Side-chain replacements in an antibody against a MazG-like protein

The surface that the binder covers is mostly helical. It combines a stretch rich in glutamate and lysine with exposed leucines and the start of a loop from later in the chain. The target is an NTP pyrophosphohydrolase MazG-like domain-containing protein, and the binder is an antibody Fv.

Target sequence: MEIDKFQKLIEEMYLKKDAKRGLSKTFMWFTEEVGELSRALRENNKEALKKEFADVLAWLFTLASLSGIKMEETIDKYTAGCPVCSRIPCACKEE

Starting design: VH: QVQLVQSGAEVKKPGASVKVSCKAFGYTFTVSFIHWVRQAPGQGLEWVGWIHPNTGITNYAQKFQGRVTMTRDTSISTAYMELSRLRSDDTAVYYCARGDNDILALDIWGQGTMVTVSS VL: DIQMTQSPSSVSASVGDRVTIACRASESLVDTVNWYQQRPGKAPQLLIYADDNLYSGVPSRFSGSGSGTDFTLTINSLQPEDFATYYCQQTDRYPFTFGGGTKLEIK

Structure prediction before any mutation:
Amino acid sequence: MEIDKFQKLIEEMYLKKDAKRGLSKTFMWFTEEVGELSRALRENNKEALKKEFADVLAWLFTLASLSGIKMEETIDKYTAGCPVCSRIPCACKEE
Amino acid sequence: QVQLVQSGAEVKKPGASVKVSCKAFGYTFTVSFIHWVRQAPGQGLEWVGWIHPNTGITNYAQKFQGRVTMTRDTSISTAYMELSRLRSDDTAVYYCARGDNDILALDIWGQGTMVTVSS
Amino acid sequence: DIQMTQSPSSVSASVGDRVTIACRASESLVDTVNWYQQRPGKAPQLLIYADDNLYSGVPSRFSGSGSGTDFTLTINSLQPEDFATYYCQQTDRYPFTFGGGTKLEIK
Repeated sequence: MEIDKFQKLIEEMYLKKDAKRGLSKTFMWFTEEVGELSRALRENNKEALKKEFADVLAWLFTLASLSGIKMEETIDKYTAGCPVCSRIPCACKEE
Repeated sequence: QVQLVQSGAEVKKPGASVKVSCKAFGYTFTVSFIHWVRQAPGQGLEWVGWIHPNTGITNYAQKFQGRVTMTRDTSISTAYMELSRLRSDDTAVYYCARGDNDILALDIWGQGTMVTVSS
Repeated sequence: DIQMTQSPSSVSASVGDRVTIACRASESLVDTVNWYQQRPGKAPQLLIYADDNLYSGVPSRFSGSGSGTDFTLTINSLQPEDFATYYCQQTDRYPFTFGGGTKLEIK
């Protein structure tokens, strides 16, 4: 599934609820979900971990939609290589 | 300098349609919701619905479902509301307003567009 | 639909008076009541959002309070420019309904 199609699907499911919640409260829920992902990384259950990554991804896309950002366009930053050195693989020095 | 500017007054007959425009200035049009609110002469405010300019997704009050269509053209920062099968009780001033997605209130209002429906 | 019932429908008051306008919701609400001022012939203007937050640029003589089903707008020390119609609005549930309005007139 393409990035733009996934974002549209999340919008169709949740935008009406997101509109009532607002940006700040949505960000608070996103940070809680990142915490759940952190817990899942420690618990060594790959199936549960996949689900937590999916939830974090869905909340991130919700934040983008509320902010008027098309997530498909955000990847343009990296499509020509490293944003700093323009290479694949990155040629920037470590640190 | 943030403002919403609406199209001019309209006179229509019962059964016709009307399309009101709302052009945004001074802010990024795709960041906020555009709501439509109407006010019949001497009466209170009635929420019609909203459009999310970035996605084009809409939410209408059930009373208007099937008769209202909200659209936008992001290239000219303009929202539209079309109301069909007009009745005399649709006579009202129609406002567009910016719905801020953090304070969740209508913080910037257009000047209003009078729509008169008479035979 | 959530019904918002404003009272009184009109009130007469003098410059310098304190006025309280009530709004009652048909169901309990959480942090979702806004208040607007509308001067004759003008578009509404936001005063208060999320029950009790003063919108930027609005004079401190305006305040909102309440919770659950009962909400109030208070205007301390009325000024000549405060003679207008006031509306509450809820945004907890669709459709976003307004109260019927309270007209504040000079005595």

All structures and binding changes here are computed predictions, not measurements. Binder residues are marked HC (heavy chain) or LC (light chain), and unmarked residues belong to the target. Numbering runs sequentially along each chain, without an antibody scheme.

The first round makes LC F96G in CDR-L3, where the phenylalanine rests against K20. The variant is predicted to lose much of its affinity, and no reliable complex emerges. Glycine probably leaves the hydrocarbon stem of the lysine unsupported and makes the loop more flexible.

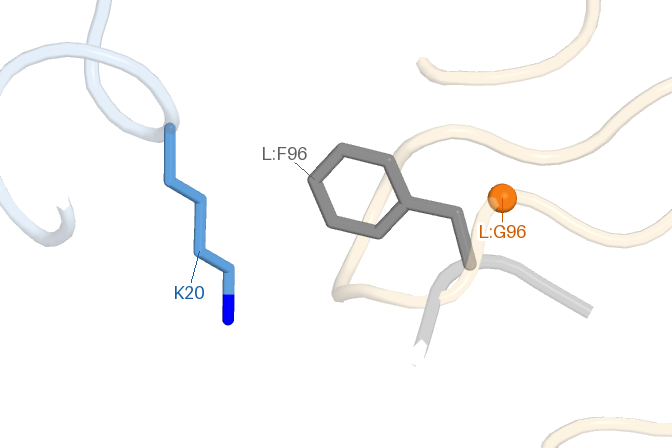
LC F96G beside K20, with the old side chain gray, the new one orange and target residues blue. The close-ups each come from a single predicted structure, whose polar contacts are dashed; some don't hold up in repeat predictions, and the text doesn't count them.

The second round pairs HC N101Y in CDR-H3 with LC R93Y in CDR-L3. The asparagine shares a backbone-to-backbone hydrogen bond with L23 and also bonds to the L66 backbone, while the arginine only grazes K20. I read the prediction as a large loss for binding. The binder cannot be placed with confidence, and neither replacement can be blamed separately.

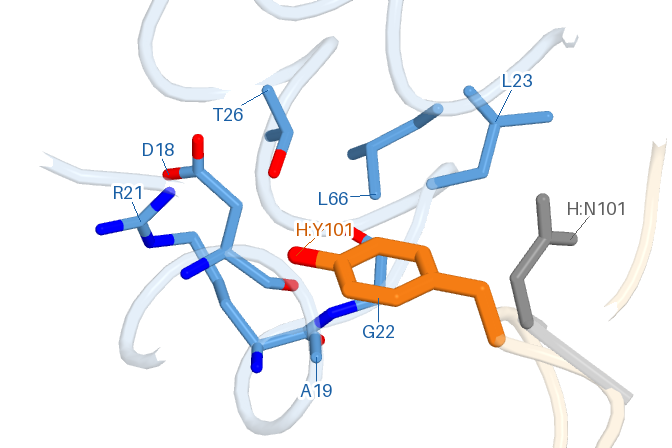
HC N101Y overlaid on the earlier pose, near target A19, G22, L23 and L66.

Round three combines HC N101F, at the same bridge between L23 and L66, with LC T32S, at a CDR-L1 position without steady target contact. The variant is modelled to bind far less tightly than the running best. Its contacts are unresolved, and although the bulky ring is the likelier cause, the pairing leaves this open.

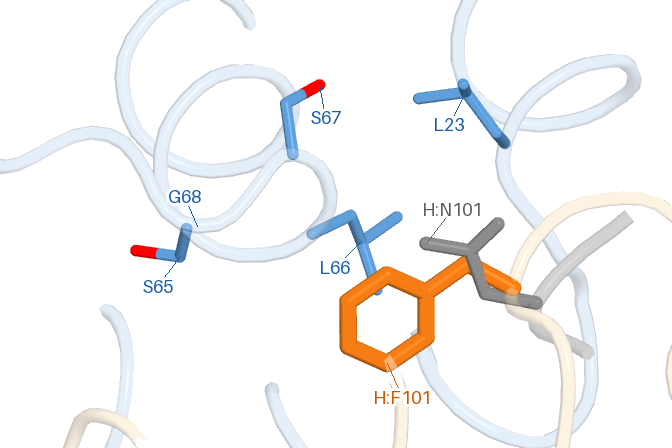
HC N101F near target L23 and S65 to G68.

Round four tests HC I57F in CDR-H2, where isoleucine lies against E11 and L15. The computed effect is strongly unfavorable, with no dependable binding geometry. A compact branched side chain may fit this helix face where a longer, rigid ring cannot.

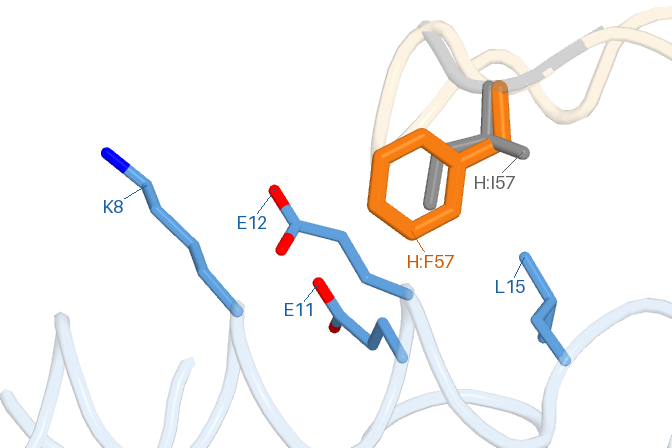
HC I57F overlaid on the earlier pose, near target K8, E11, E12 and L15.

In round five, HC N101E alone alters the residue that links L23 and L66. The modelled interface is plausibly much less stable, and the complex is poorly defined. Glutamate is longer than asparagine and its side chain cannot donate a hydrogen bond, so it probably sits badly near backbone carbonyls.

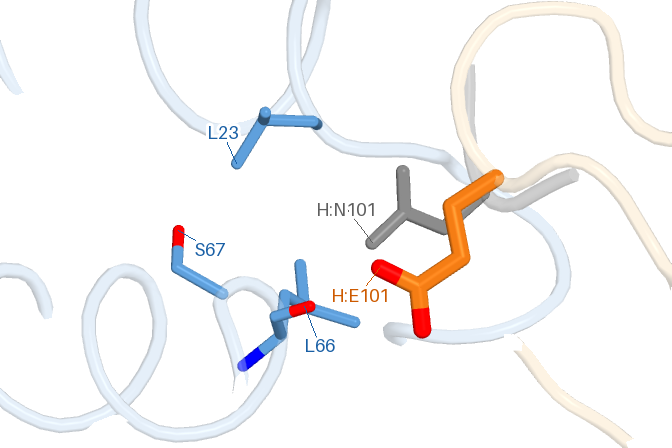
HC N101E overlaid on the earlier pose, near target L23, L66 and S67.

Round six makes HC H52F in CDR-H2, where histidine touches L15 and hydrogen-bonds to the S65 backbone. With this replacement present, the binder's hold is expected to loosen sharply. No trustworthy pose results, perhaps because the site needs a smaller ring with polar nitrogens.

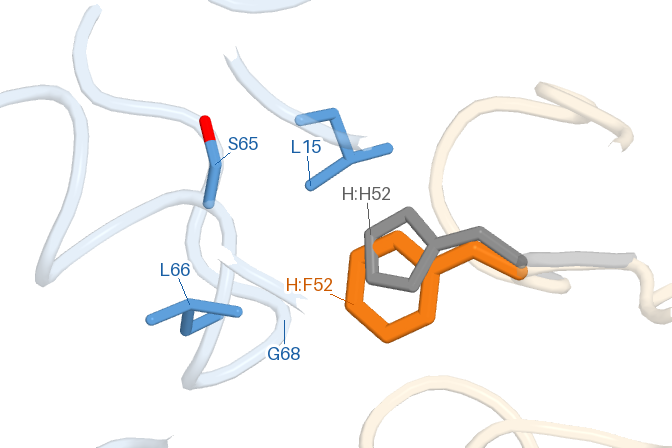
HC H52F overlaid on the earlier pose, near target L15, S65, L66 and G68.

Round seven introduces HC L104N in CDR-H3, where leucine leans on G22. The variant is predicted to gain affinity and replaces the starting design as the running best. The asparagine hydrogen-bonds to the A19 backbone, HC N101 settles against L23, and HC D102 gains a bond to the L23 backbone, although LC D92 loses its backbone bond to K20. Exposed main chain here seems to suit an amide better than a hydrocarbon.

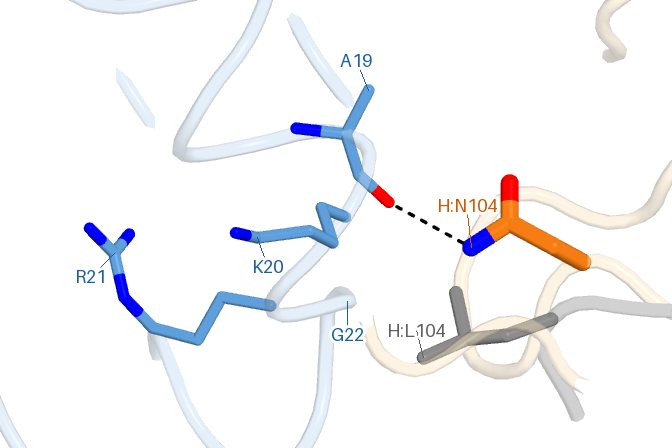
HC L104N beside target A19 to G22.

Round eight tries HC N101H, where asparagine now rests on L23 while keeping both hydrogen bonds. As I see it, the model indicates a heavy loss for binding, and it offers no credible pose. Tyrosine, phenylalanine, glutamate and histidine are all larger than asparagine, which suggests a tight site fitted to a short amide.

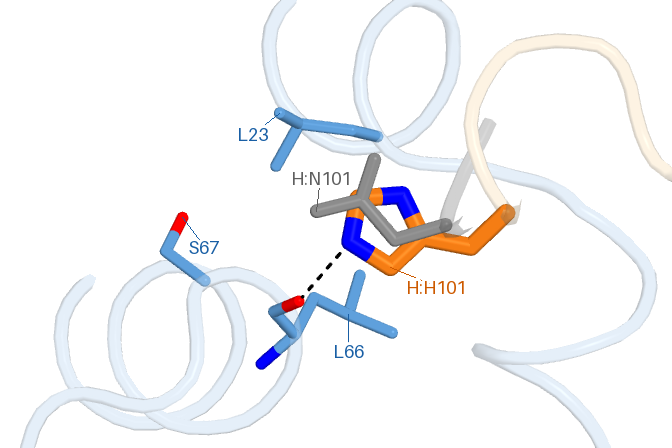
HC N101H near target L23, L66 and S67.

Round nine makes HC N54F in CDR-H2, where asparagine touches only G68. The variant is computed to bind far more tightly than the running best and takes its place. The ring spreads across S65, G68, I69 and K70, probably burying surface that the small amide left open. HC T55 reaches L15, and LC D92 regains its bond to K20. The gain comes despite HC H52 and HC N104 losing their hydrogen bonds and HC N101 losing its packing against L23.

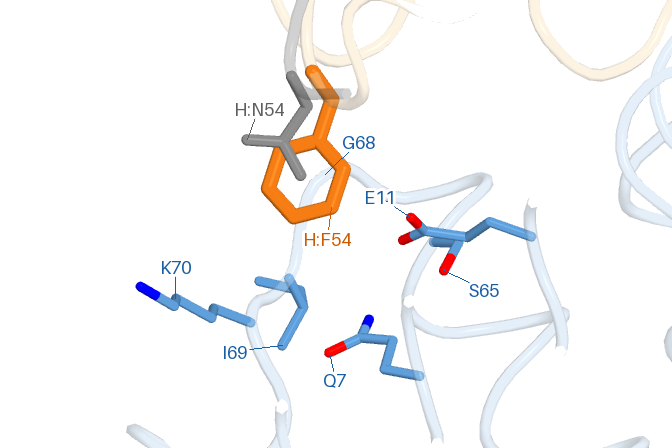
HC N54F near target S65, G68, I69 and K70.

Round ten restores leucine through HC N104L, at a point where the asparagine only brushes A19 and K20. The prediction is strongly unfavorable, and the binder finds no settled position. The direction agrees with round seven, but such faint contacts do not explain the size of the loss.

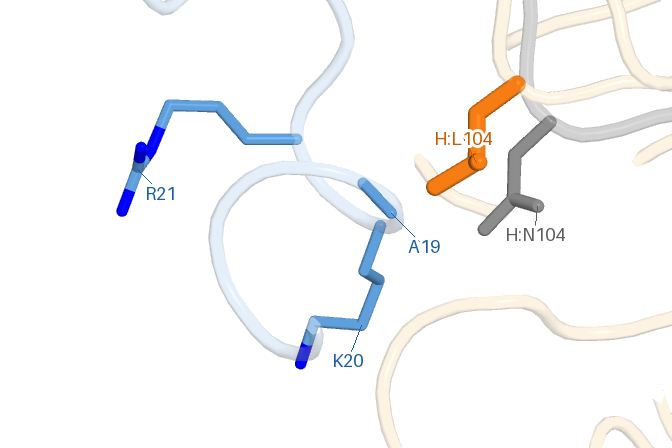
HC N104L beside target A19, K20 and R21.

Round eleven tests LC Y94I in CDR-L3, where tyrosine lies against K16 and K20 and hydrogen-bonds to the K16 backbone. The predicted interface is plausibly far less stable, with contacts too uncertain to assign. Isoleucine offers neither a hydroxyl nor a flat face for the lysine stems, and both may matter.

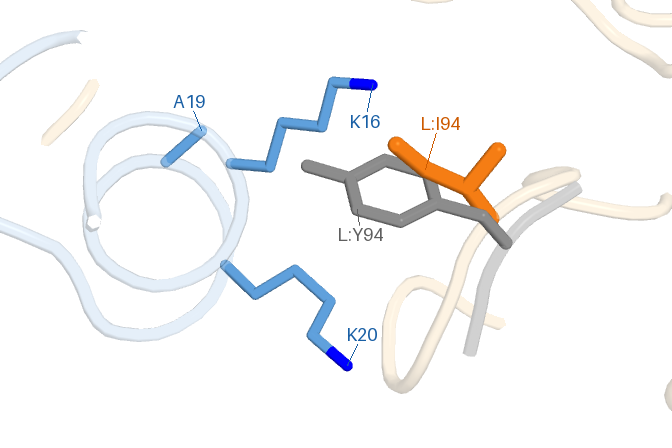
LC Y94I overlaid on the earlier pose, near target K16, A19 and K20.

Round twelve, LC Y94F, removes only the hydroxyl from that tyrosine between K16 and K20. With phenylalanine here, the binder's hold is expected to loosen. The ring still meets both lysines, but the bond to K16 disappears and HC F33 leaves L66, while HC N104 gains bonds to the A19 and K20 backbones. Since the loss is milder than with isoleucine, ring and hydroxyl each appear to contribute.

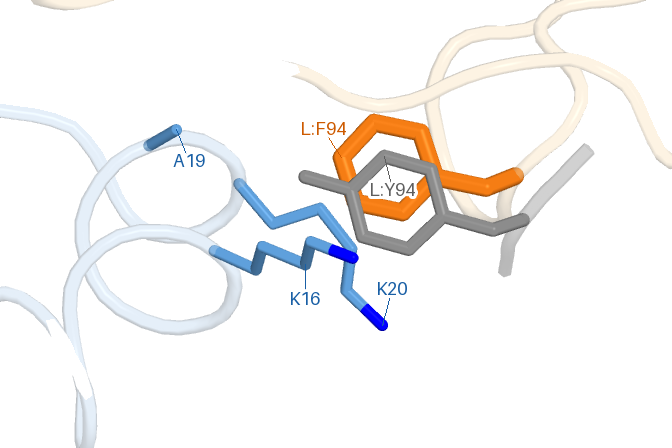
LC Y94F near target K16, A19 and K20.

Round thirteen makes HC H52K, where histidine now contacts only L15. The variant is predicted to lose affinity steeply and yields no reliable complex. The S65 bond is already absent, so the compact shape of histidine may be what both lysine and phenylalanine fail to supply.

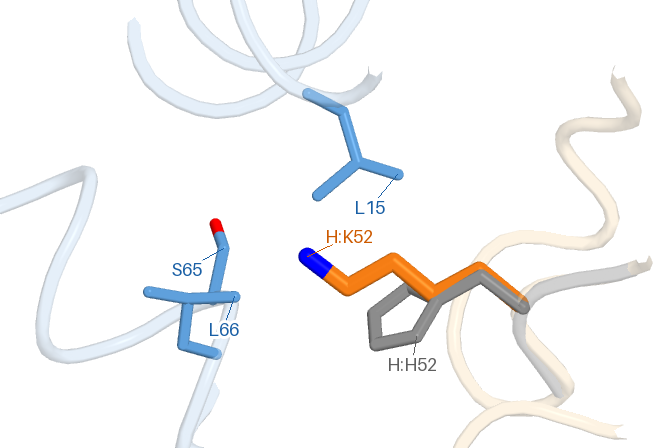
HC H52K overlaid on the earlier pose, near target L15, S65 and L66.

Round fourteen introduces HC F33R in CDR-H1, where phenylalanine covers L15, A19 and L66. I take the computed result as a major loss for binding. The pose is uncertain, but burying a charge against three nonpolar side chains is likely to be costly.

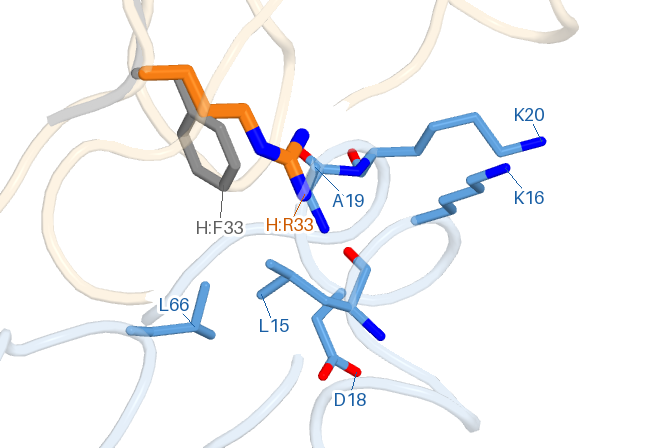
HC F33R overlaid on the earlier pose, near target L15, A19 and L66.

Round fifteen, HC N59Q, lengthens a CDR-H2 amide that rests on K16. The variant is modelled to bind about as tightly as the running best and is not carried forward. Glutamine scarcely reaches K16, but HC I57 picks up that contact, HC N101 packs against L23, and HC N104 bonds to the A19 backbone. HC F33 loses L66 and LC D92 loses its K20 bond, so the shifts may roughly cancel.

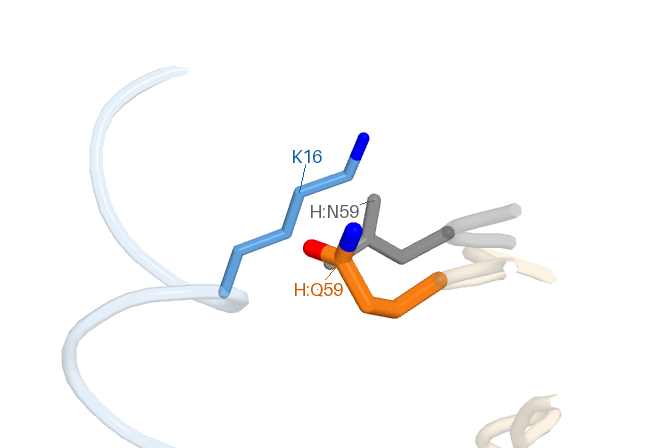
HC N59Q beside target K16.

Round sixteen tests HC T55H in CDR-H2, where threonine touches E11 and L15. The predicted effect is unfavorable. Histidine hydrogen-bonds to D4 and E11 and lies against Q7, K8 and E11, and nearby heavy-chain residues add contacts. However, HC F54 loses S65, and both LC D92 and LC F96 lose K20. The larger side chain may shift the binder, gaining locally at the expense of the light chain.

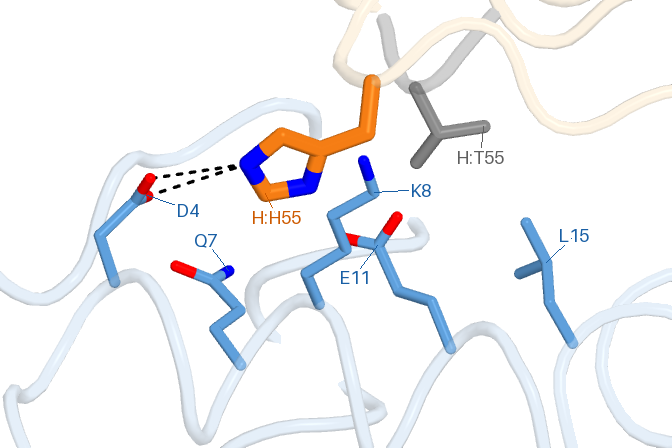
HC T55H near target D4, Q7, K8, E11 and L15.

Round seventeen combines HC T55S, at the threonine on E11 and L15, with LC R93D, at the arginine that skims K20. The modelled interface is plausibly more stable, and both replacements are kept. Serine retains only E11, while aspartate forms a salt bridge with K20. HC N104 bonds to the A19 and K20 backbones and HC N101 again rests on L23, though LC D92 loses its K20 bond. Reversing a positive charge beside a lysine is an attractive explanation, but neither replacement is tested alone.

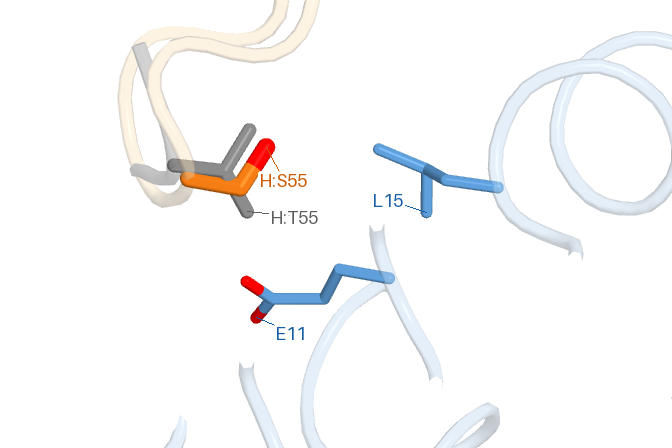
HC T55S beside target E11 and L15.

The best design overall carries HC N54F, HC T55S, HC L104N and LC R93D. Its interface is modelled with confidence, and it is predicted to bind far better than the starting design.

Final design: VH: QVQLVQSGAEVKKPGASVKVSCKAFGYTFTVSFIHWVRQAPGQGLEWVGWIHPFSGITNYAQKFQGRVTMTRDTSISTAYMELSRLRSDDTAVYYCARGDNDINALDIWGQGTMVTVSS VL: DIQMTQSPSSVSASVGDRVTIACRASESLVDTVNWYQQRPGKAPQLLIYADDNLYSGVPSRFSGSGSGTDFTLTINSLQPEDFATYYCQQTDDYPFTFGGGTKLEIK

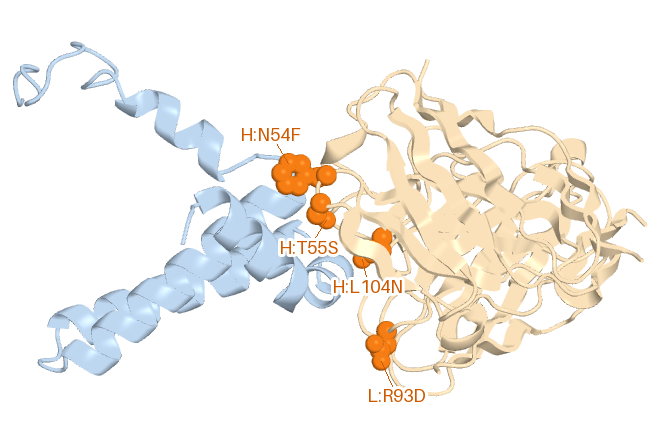
The final complex, with the target pale blue, the binder pale orange and side chains that differ from the start as orange spheres.

Against this target, the predictions favor aromatic rings at three sites: HC F33 on A19 and L66, HC F54 across S65 and G68 to K70, and LC Y94, with its hydroxyl, on K16 and K20. Along the exposed backbone from A19 to S24 they favor short polar residues, namely HC N101, HC D102 and HC N104. The helix face around E11 and L15 suits the compact HC H52 and HC I57, and a small HC S55 is favored in combination with an acidic LC D93 facing K20. HC N59 tolerates a longer amide.

The predictions argue against larger side chains at HC positions 52, 55, 57 and 101, arginine at HC 33 and leucine at HC 104. They also discourage removing the ring of LC Y94 or LC F96, although the latter makes no steady target contact in the final model.